# Editing an antibody Fv against a GST N-terminal domain-containing protein

The target is a GST N-terminal domain-containing protein from Pseudomonadota: MATELGHKLTLEPIAASPVAPEPHPDLLAVNPLGKVPALQLPSGRVLYGSQVICRYLGQGTPFYPDGDAHWDAVTREALADGLVDAALLARYENHLRPEALRWSDWAKGQMAKVNRALDAMEATRPDAARFDIGDVATGCALGYLDFRYPEIDWRGQYPHLQAFAGIIFARDSFRDTVPA

The starting binder is an antibody Fv with a heavy chain (HC) and a light chain (LC): VH: EVQLQESGPSLVKPSQTLSLTCSVTGDSNEYNSSSWIRKFPGNKLEYMGYIRYNGVTQYHPSLKSRISITRDTSKNQYYLQLNSVTTEDTATYYCARNSLTYWGQGTSVTVSS VL: DIVLTQSPATLSVTPGDSVSLSCRASQSVFSYLHWYQQKSHESPRLLIKYANQLLSGIPSRFSGSGSGTDFTLSINSVETEDFGMYFCQQNFGGQWTFGGGTKLEIK

Computed backbone of the complex, before any changes:
């Protein structure tokens, strides 16, 4: 979002883990949930939550259109964020939870959400030329799957998502922010 | 390991329907798609279509009026129907899984009177 | 339809030679181009997916390059087991197509 709008940000990396007993003190000072991301404004105000931060940076821009298009865009954002949340929960269950405590049916339920979300995204026939907040979030969700779930070949199963990703992953904002 | 095996008749008369079965073993990923491909005499490969885990299909446009791909998830089987065949449908038919990553051995089908 | 043109149609080489096989698309397929090997009386075998991603279990002498419309499969130091047919396949959009193939044969 910030790169697409030309915003300059100062990044301060902070480690966060769902299994750590205490989050980093600096993170707790700005976000009571102890989660990233958080944005500190020049006024000293702190925004937290990726959706809140994106709306602050993108309000009044085409990323947040008016009317029915607005509700379509933020609903697609919610779908993409929900996909990532489910994928994260499945990953935490399968990699962070002690093996004796894992609940396979619950992890399967999270992956069912991931696959239903992919079906729904494909059915919307995403349009890379539109590129609103819903499209940004969709691209980020697909990038997350590339990073943590390379065994999911969504490009081979979803031709509209495949075409969409081919265009948006070439954008500087996406190319320059690929996780390592 | 994922294994696929095609089965069905090796000879079909013109104007009849070709019906083939693909049996899949060893694939624990229920979300993989299944595809049908054929190879004509002369080494030309043609992608025919796929079916996703939820039953959504996509067919090659030249076959859309004649083709049906279906599944029985309880048997882990996938089916090809090709209606109104002609001698030009003579080919080796393959099923594949996970975007053509895993292939069956193929079954040779001749369309002849 | 997106037409894939493979060249040459036949390539005769001696084991130990290095070769390159060409696949040209009639329009951009981005990086959605894959390479298969098919030996006589066998099923096609996926070698490289998405232009340059070598599949697990495929010898490192195989590599892929290219994007858009021009793609290359390279075999460094061909071995006797490498002779056979090589196909490119694109899966951009919903209409997947194959190239006509290149036969790699012993000289």
């Amino acid at each position: 979002m910030a790169t697409e709008l030309g915003h300059k940000l100062t990044l301060e990396p902070i480690a966060a883990s769902p299994v750590a007993p205490e989050p980093h003190p600096d993170l707790l000072a700005v976000n009571p949930l102890g989660k990233v991301p958080a944005l500190q404004l020049p006024s000293g105000r702190v925004l937290y939550g990726s959706q809140v931060i994106c709306r602050y940076l993108g309000q009044g821009t085409p990323f947040y259109p008016d009317g029915d298009a607005h509700w379509d865009a933020v609903t697609r954002e919610a779908l993409a964020d929900g996909l990532v949340d489910a994928a994260l929960l499945a990953r935490y269950e399968n990699h962070l939870r002690p093996e004796a405590l894992r609940w396979s049916d619950w992890a399967k339920g999270q992956m069912a959400k991931v696959n239903r979300a992919l079906d729904a995204m494909e059915a919307t026939r995403p349009d890379a030329a539109r590129f609103d907040i819903g499209d940004v979030a969709t691209g980020c969700a697909l990038g997350y799957l590339d990073f943590r779930y390379p065994e999911i070949d969504w490009r081979g199963q979803y031709p509209h998502l495949q075409a969409f990703a081919g265009i948006i992953f070439a954008r500087d904002s996406f190319r320059d922010t690929v996780p390592a | 390991e994922v294994q696929l095996q095609e089965s069905g008749p090796s000879l079909v008369k013109p104007s009849q329907t070709l019906s083939l079965t693909c049996s899949v073993t060893g694939d624990s990923n229920e979300y993989n798609s299944s595809s049908w491909i054929r190879k004509f005499p002369g080494n030309k490969l043609e992608y025919m279509g796929y079916i996703r885990y939820n039953g959504v299909t996509q067919y090659h446009p030249s076959l859309k009026s004649r083709i049906s791909i279906t599944r029985d998830t309880s048997k882990n089987q996938y089916y090809l129907q090709l209606n109104s065949v002609t001698t030009e449908d003579t080919a080796t038919y393959y099923c594949a899984r996970n975007s053509l990553t895993y292939w069956g051995q193929g079954t040779s089908v001749t369309v002849s009177s | 339809d997106i037409v894939l043109t493979q060249s040459p149609a036949t390539l005769s080489v001696t084991p130990g030679d290095s070769v390159s096989l060409s696949c040209r698309a009639s329009q951009s397929v981005f990086s959605y181009l894959h390479w298969y090997q098919q030996k006589s009386h066998e099923s096609p075998r996926l070698l490289i997916k998405y232009a340059n991603q070598l599949l697990s279990g495929i010898p490192s002498r195989f590599s892929g390059s290219g994007s858009g419309t021009d793609f290359t499969l390279s075999i460094n130091s061909v071995e006797t087991e490498d002779f056979g047919m090589y196909f490119c396949q694109q899966n951009f959009g919903g209409q997947w197509t194959f190239g006509g193939g290149t036969k790699l044969e012993i000289k």

Numbering is sequential along each chain, and residues without HC or LC belong to the target. Every structure and binding effect described here is predicted by computation, not measured.

The site is mostly helical. HC CDR1 and CDR2 face Asn115, Asp119 and Gln157, HC CDR3 reaches the loop residue Asp153, and the LC covers Arg155, Gly156 and the stretch from Gln162 to Ile167. Each candidate is compared with the parent sequence, the best design up to that point.

## HC tyrosine 31 to isoleucine and HC tyrosine 53 to glutamine

This candidate is predicted to be strongly deleterious. In the parent, both tyrosines rest against Asn115, and HC Tyr53 also hydrogen bonds to Asp119. Without them, no reliable binding mode emerges. Broad rings may suit this helix face, but the edits cannot be judged separately.

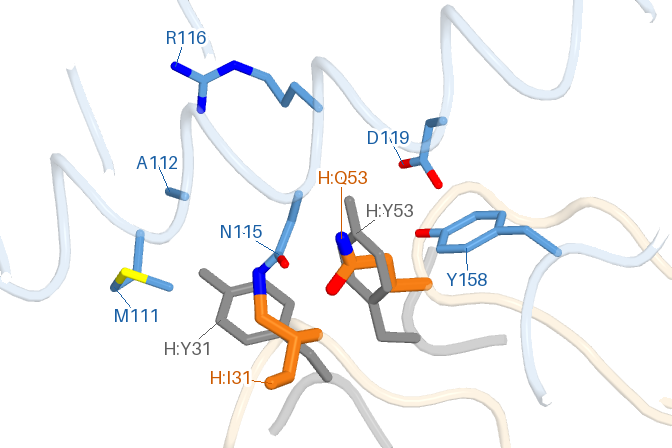
HC tyrosine 31 to isoleucine and tyrosine 53 to glutamine near Asn115 and Asp119, with old side chains gray, new ones orange and target residues blue. Only one of the repeated predictions is pictured each time, with dashes for its possible hydrogen bonds; the text counts only contacts that most of the models share.

## LC tyrosine 50 to leucine and LC phenylalanine 92 to leucine

Together these edits are predicted to be beneficial. LC Leu50 still lies against Arg155 but gives up the tyrosine's hydrogen bonds to Asp153 and the Gly156 backbone. LC Leu92 only grazes Gln162, whereas the phenylalanine leaned on Ala163. These thinner contacts do not explain the gain. Both leucines enter the parent sequence.

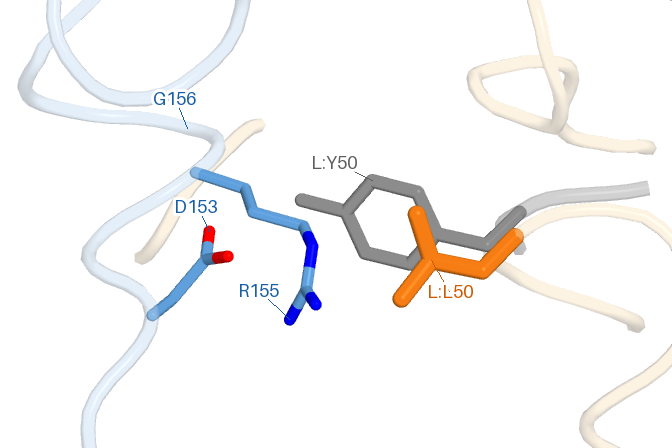
LC tyrosine 50 to leucine beside Asp153, Arg155 and Gly156.

## HC arginine 52 to tyrosine and LC glycine 93 to proline

The prediction is strongly deleterious, with no dependable model of the complex. HC Arg52 forms a salt bridge with Asp119, which uncharged tyrosine cannot reproduce. LC Gly93 hydrogen bonds to Gln162 through its backbone, and proline both restricts that backbone and lacks an amide hydrogen. Either edit could be responsible.

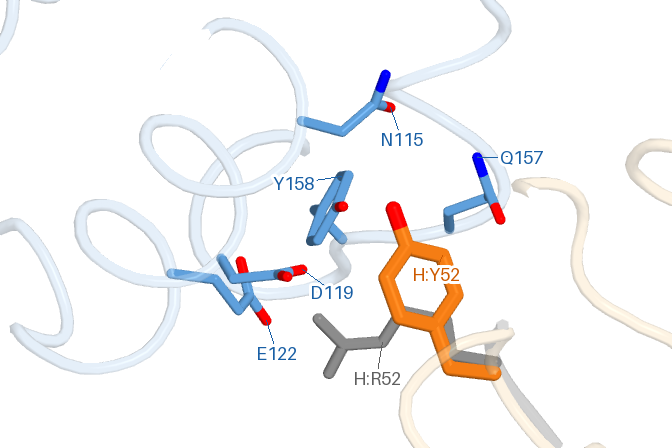
HC arginine 52 to tyrosine near Asp119 and Tyr158, laid onto the parent's pose.

## HC serine 99 to glutamine and LC leucine 92 to phenylalanine

This pair is also predicted to be strongly deleterious, and its placement becomes uncertain. The parent's HC Ser99 hydrogen bonds to Asp153, while LC Leu92 only skims Gln162. Since the starting design accommodates LC Phe92, suspicion falls on the glutamine, which may be too long for the serine's place.

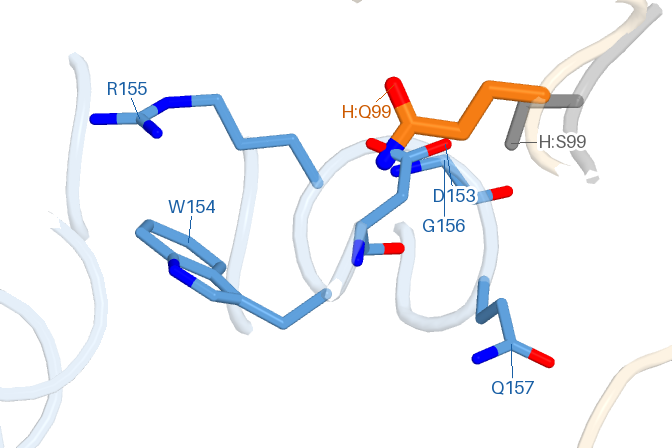
HC serine 99 to glutamine near Asp153 and Gly156, laid onto the parent's pose.

## HC tyrosine 31 to lysine and LC tyrosine 32 to glutamine

A strongly deleterious effect is predicted, and the Fv finds no convincing position. HC Tyr31 covers Asn115. LC Tyr32 spreads over Arg155, Gln162 and Gly166, hydrogen bonding to the backbone of the latter two. Flexible polar side chains probably replace these flat surfaces poorly.

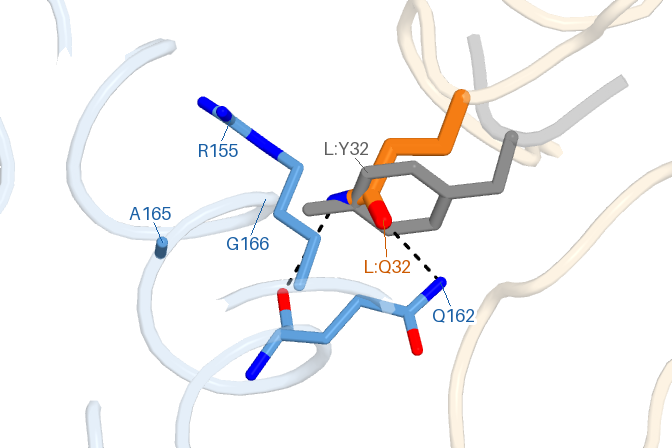
LC tyrosine 32 to glutamine among Arg155, Gln162 and Gly166.

## LC phenylalanine 30 to tyrosine and LC leucine 92 to methionine

These edits are predicted to be deleterious. LC Phe30 sits on Gly166 and Ile167, whereas tyrosine holds no lasting contact, perhaps because its hydroxyl suits this nonpolar patch poorly. LC Met92 brushes Gln162 much as leucine does.

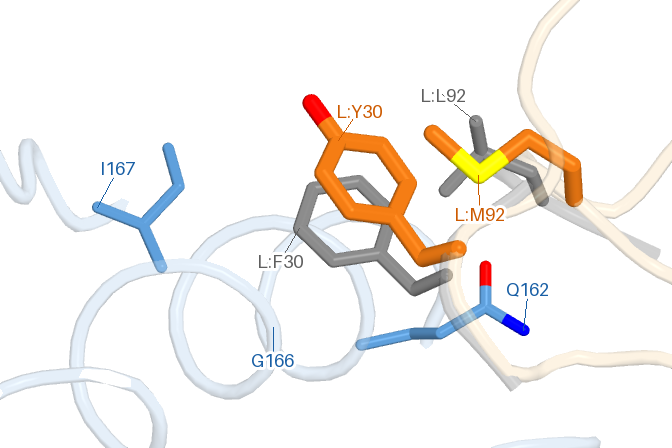
LC phenylalanine 30 to tyrosine and leucine 92 to methionine near Gln162, Gly166 and Ile167.

## HC arginine 52 to serine and LC leucine 50 to isoleucine

Here the predicted effect is strongly deleterious, leaving no trustworthy pose. Serine has neither the charge to pair with Asp119 nor the length to lie along Tyr158 as HC Arg52 does. Isoleucine branches closer to the backbone than LC Leu50 and may also fit Arg155 differently.

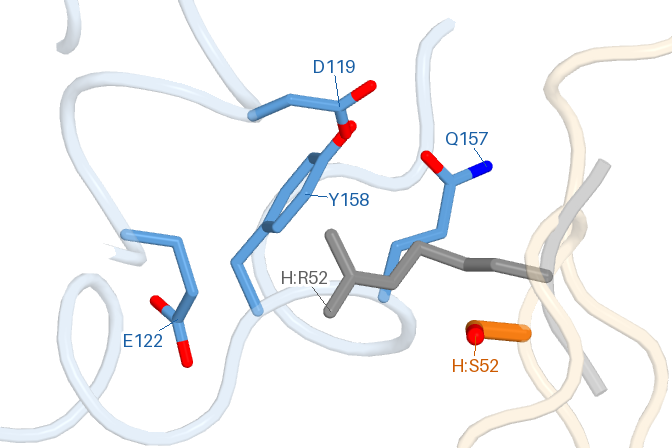
HC arginine 52 to serine near Asp119 and Tyr158.

## HC tyrosine 53 to glutamate and HC glutamine 58 to valine

The candidate is predicted to be strongly deleterious and cannot be placed reliably. Glutamate would put negative charge where HC Tyr53 hydrogen bonds to Asp119, so repulsion is plausible. HC Gln58 has only a glancing contact with Pro159 to lose.

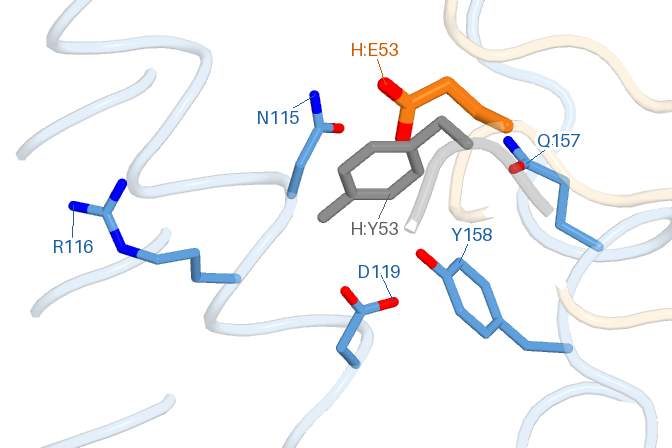
HC tyrosine 53 to glutamate near Asn115, Arg116 and Asp119.

## HC asparagine 54 to glutamine and LC phenylalanine 30 to serine

The combination is predicted to be neutral. HC Gln54 loses the asparagine's hydrogen bond to Asp119, and LC Ser30 leaves Gly166 and Ile167. The pose shifts, costing HC Tyr31 its contacts and HC Tyr50 its bond to Gln157. In exchange, HC Asn29 hydrogen bonds to Lys108 and Asn115, and HC Glu30 meets Met111, which may offset the losses. The parent sequence stays.

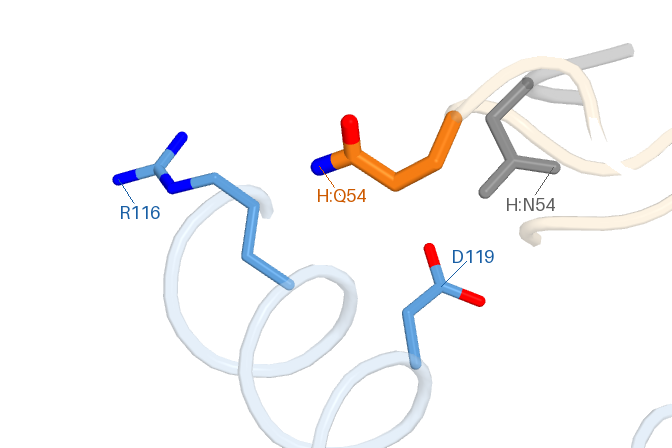
HC asparagine 54 to glutamine beside Arg116 and Asp119.

## HC tyrosine 31 to leucine and HC asparagine 98 to leucine

This pair is predicted to be strongly deleterious. HC Leu31 still touches Asn115, but the backbone hydrogen bond to Gln157 disappears, as does the contact of LC Phe30 with Gly166. HC Leu98 presses against Glu151 and Asp153, where asparagine only brushed Asp153. Covering carboxylates with a nonpolar group may cost more than a new bond from HC Asn32 to the Glu151 backbone returns.

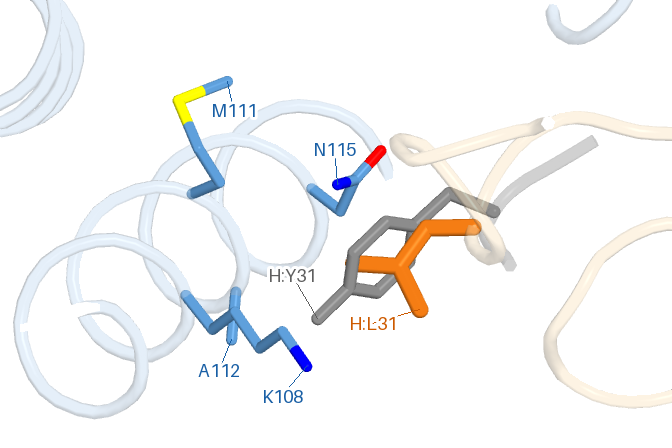
HC tyrosine 31 to leucine near Met111, Ala112 and Asn115.

## HC serine 33 to aspartate and HC serine 99 to isoleucine

Again the prediction is strongly deleterious, without a credible binding mode. HC Ser33 nestles against Gln157, and HC Ser99 hydrogen bonds to Asp153. Aspartate adds charge near an already acidic surface, while isoleucine adds bulk and removes the hydroxyl. Either could spoil a close fit.

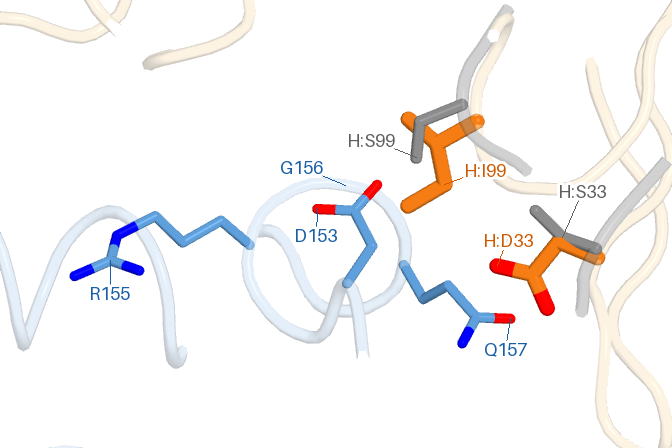
HC serine 33 to aspartate and serine 99 to isoleucine near Asp153 and Gln157, laid onto the parent's pose.

## HC asparagine 32 to arginine and HC tyrosine 53 to arginine

The two arginines are predicted to be strongly deleterious. HC Arg53 gives up the tyrosine's hold on Asp119 and forms no salt bridge, so complementary charge alone seems insufficient. HC Arg32 grazes Gln157 as asparagine did, and HC Tyr50 loses its bond to the Gln157 backbone.

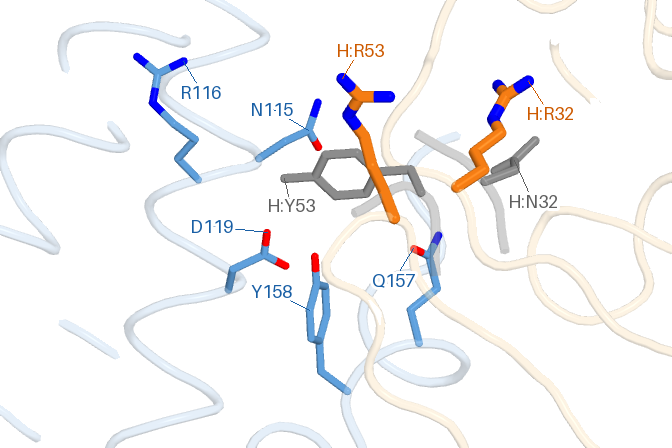
HC asparagine 32 to arginine and tyrosine 53 to arginine near Asp119 and Gln157.

## HC glutamine 58 to leucine and HC threonine 101 to lysine

A beneficial effect is predicted. HC Leu58, like glutamine, only skims Pro159, and neither residue at HC 101 holds a contact. Leucine may suit the nonpolar proline ring, and lysine the site's acidic residues, but the contacts establish neither idea. Both edits are carried forward.

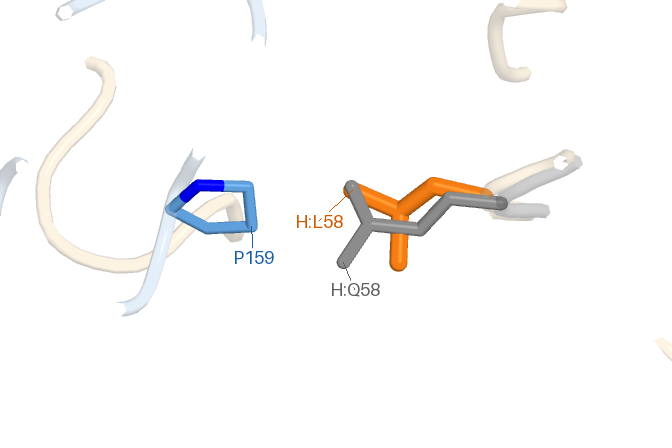
HC glutamine 58 to leucine beside Pro159.

## HC arginine 52 to lysine and HC leucine 58 to isoleucine

Though conservative, these edits are predicted to be strongly deleterious. In this parent, HC Arg52 hydrogen bonds to the Gln157 backbone and lies against Gln157 and Tyr158. Lysine makes only faint contacts, and HC Ile58 leaves Pro159. HC Ser33 and HC Tyr50 also lose hydrogen bonds to Gln157, and HC Asn54 to Asp119. Arginine's flat guanidinium group may organize this network.

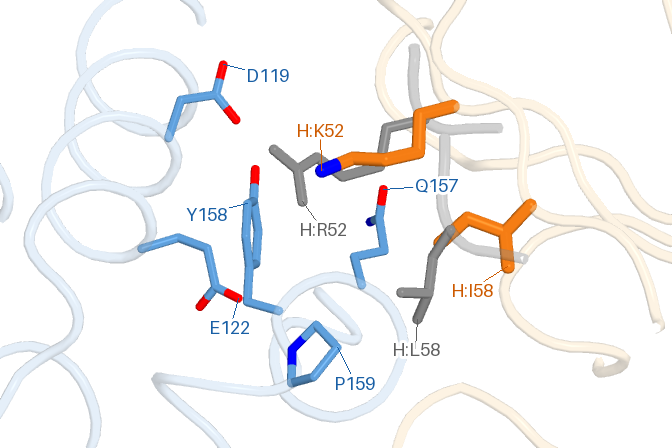
HC arginine 52 to lysine and leucine 58 to isoleucine near Gln157, Tyr158 and Pro159.

## HC tyrosine 31 to glutamate and HC asparagine 32 to serine

This candidate is predicted to be deleterious. HC Glu31 abandons Asn115 and Gln157, while HC Ser32 keeps a light touch on Gln157. HC Ser33 loses its backbone bond to Gln157, and a new bond from HC Tyr53 to the Asn115 backbone apparently does not compensate.

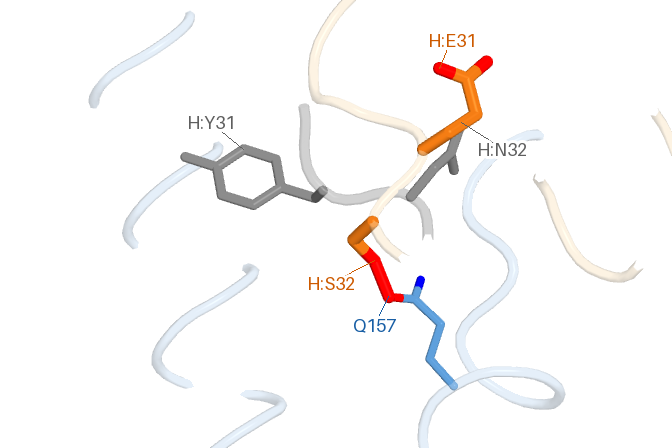
HC tyrosine 31 to glutamate and asparagine 32 to serine near Gln157, with the old binder laid onto the new pose.

## LC leucine 33 to valine and LC glycine 93 to alanine

The pair is predicted to be beneficial. LC Ala93 preserves the backbone hydrogen bond to Gln162, LC 33 makes no steady contact before or after, and HC Tyr31 loses its backbone bond to Gln157. No new contact explains the improvement, although alanine may steady the loop. Both edits join the parent sequence.

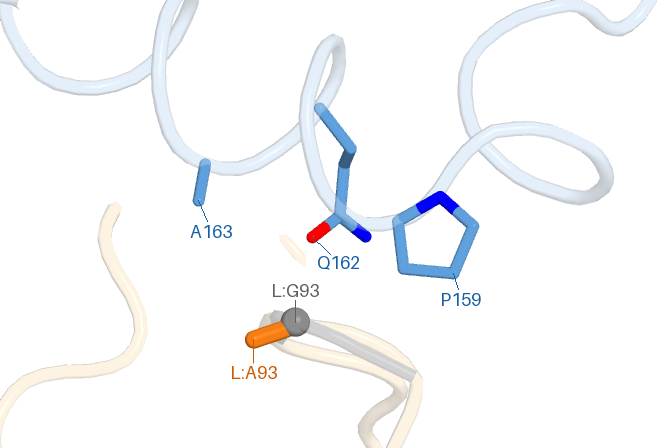
LC glycine 93 to alanine near Pro159, Gln162 and Ala163.

## HC tyrosine 31 to phenylalanine and HC serine 99 to alanine

Removing these two hydroxyls is predicted to be deleterious. HC Phe31 extends its packing from Asn115 to Met111 and Ala112, and HC Arg52 regains its salt bridge with Asp119. However, HC Ala99 touches Asp153 without hydrogen bonding to it. That loss plausibly outweighs the gains, though it is not tested alone.

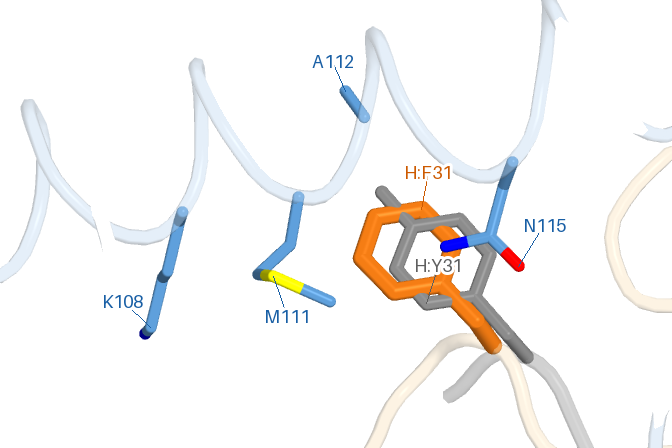
HC tyrosine 31 to phenylalanine near Met111, Ala112 and Asn115.

## What the target wants from a binder

The best design carries HC Leu58, HC Lys101, LC Val33, LC Leu50, LC Leu92 and LC Ala93. It has a confidently modelled interface and is predicted to bind far better than the start: VH: EVQLQESGPSLVKPSQTLSLTCSVTGDSNEYNSSSWIRKFPGNKLEYMGYIRYNGVTLYHPSLKSRISITRDTSKNQYYLQLNSVTTEDTATYYCARNSLKYWGQGTSVTVSS VL: DIVLTQSPATLSVTPGDSVSLSCRASQSVFSYVHWYQQKSHESPRLLIKLANQLLSGIPSRFSGSGSGTDFTLSINSVETEDFGMYFCQQNLAGQWTFGGGTKLEIK

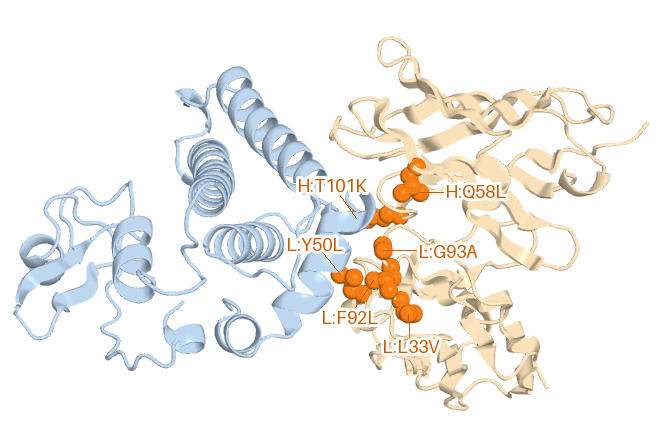
The final complex, with the target pale blue, the binder pale orange and side chains that differ from the start as orange spheres.

Because edits come in pairs, individual preferences remain inferences. The predictions favor HC Tyr31 against Asn115, HC Tyr53 hydrogen bonding to Asp119, and HC Arg52 along Gln157 and Tyr158. They favor small serines at HC 33 and HC 99, the latter offering its hydroxyl to Asp153. LC Tyr32 spans Arg155, Gln162 and Gly166, and the backbone at LC 93 bonds to Gln162, with alanine accepted there. HC Tyr50, LC Asn91 and LC Trp96, never edited, add contacts with Gln157, Gln162 and Gly156, respectively.

The predicted gains come from mostly modest aliphatic edits around this core, including leucines at LC 50, LC 92 and HC 58. HC Asn54 and LC Phe30 appear replaceable together if the pose shifts. The predictions argue against replacing the core tyrosines or arginine, putting acid beside Asp119, crowding Asp153 with bulky side chains, and placing proline at LC 93.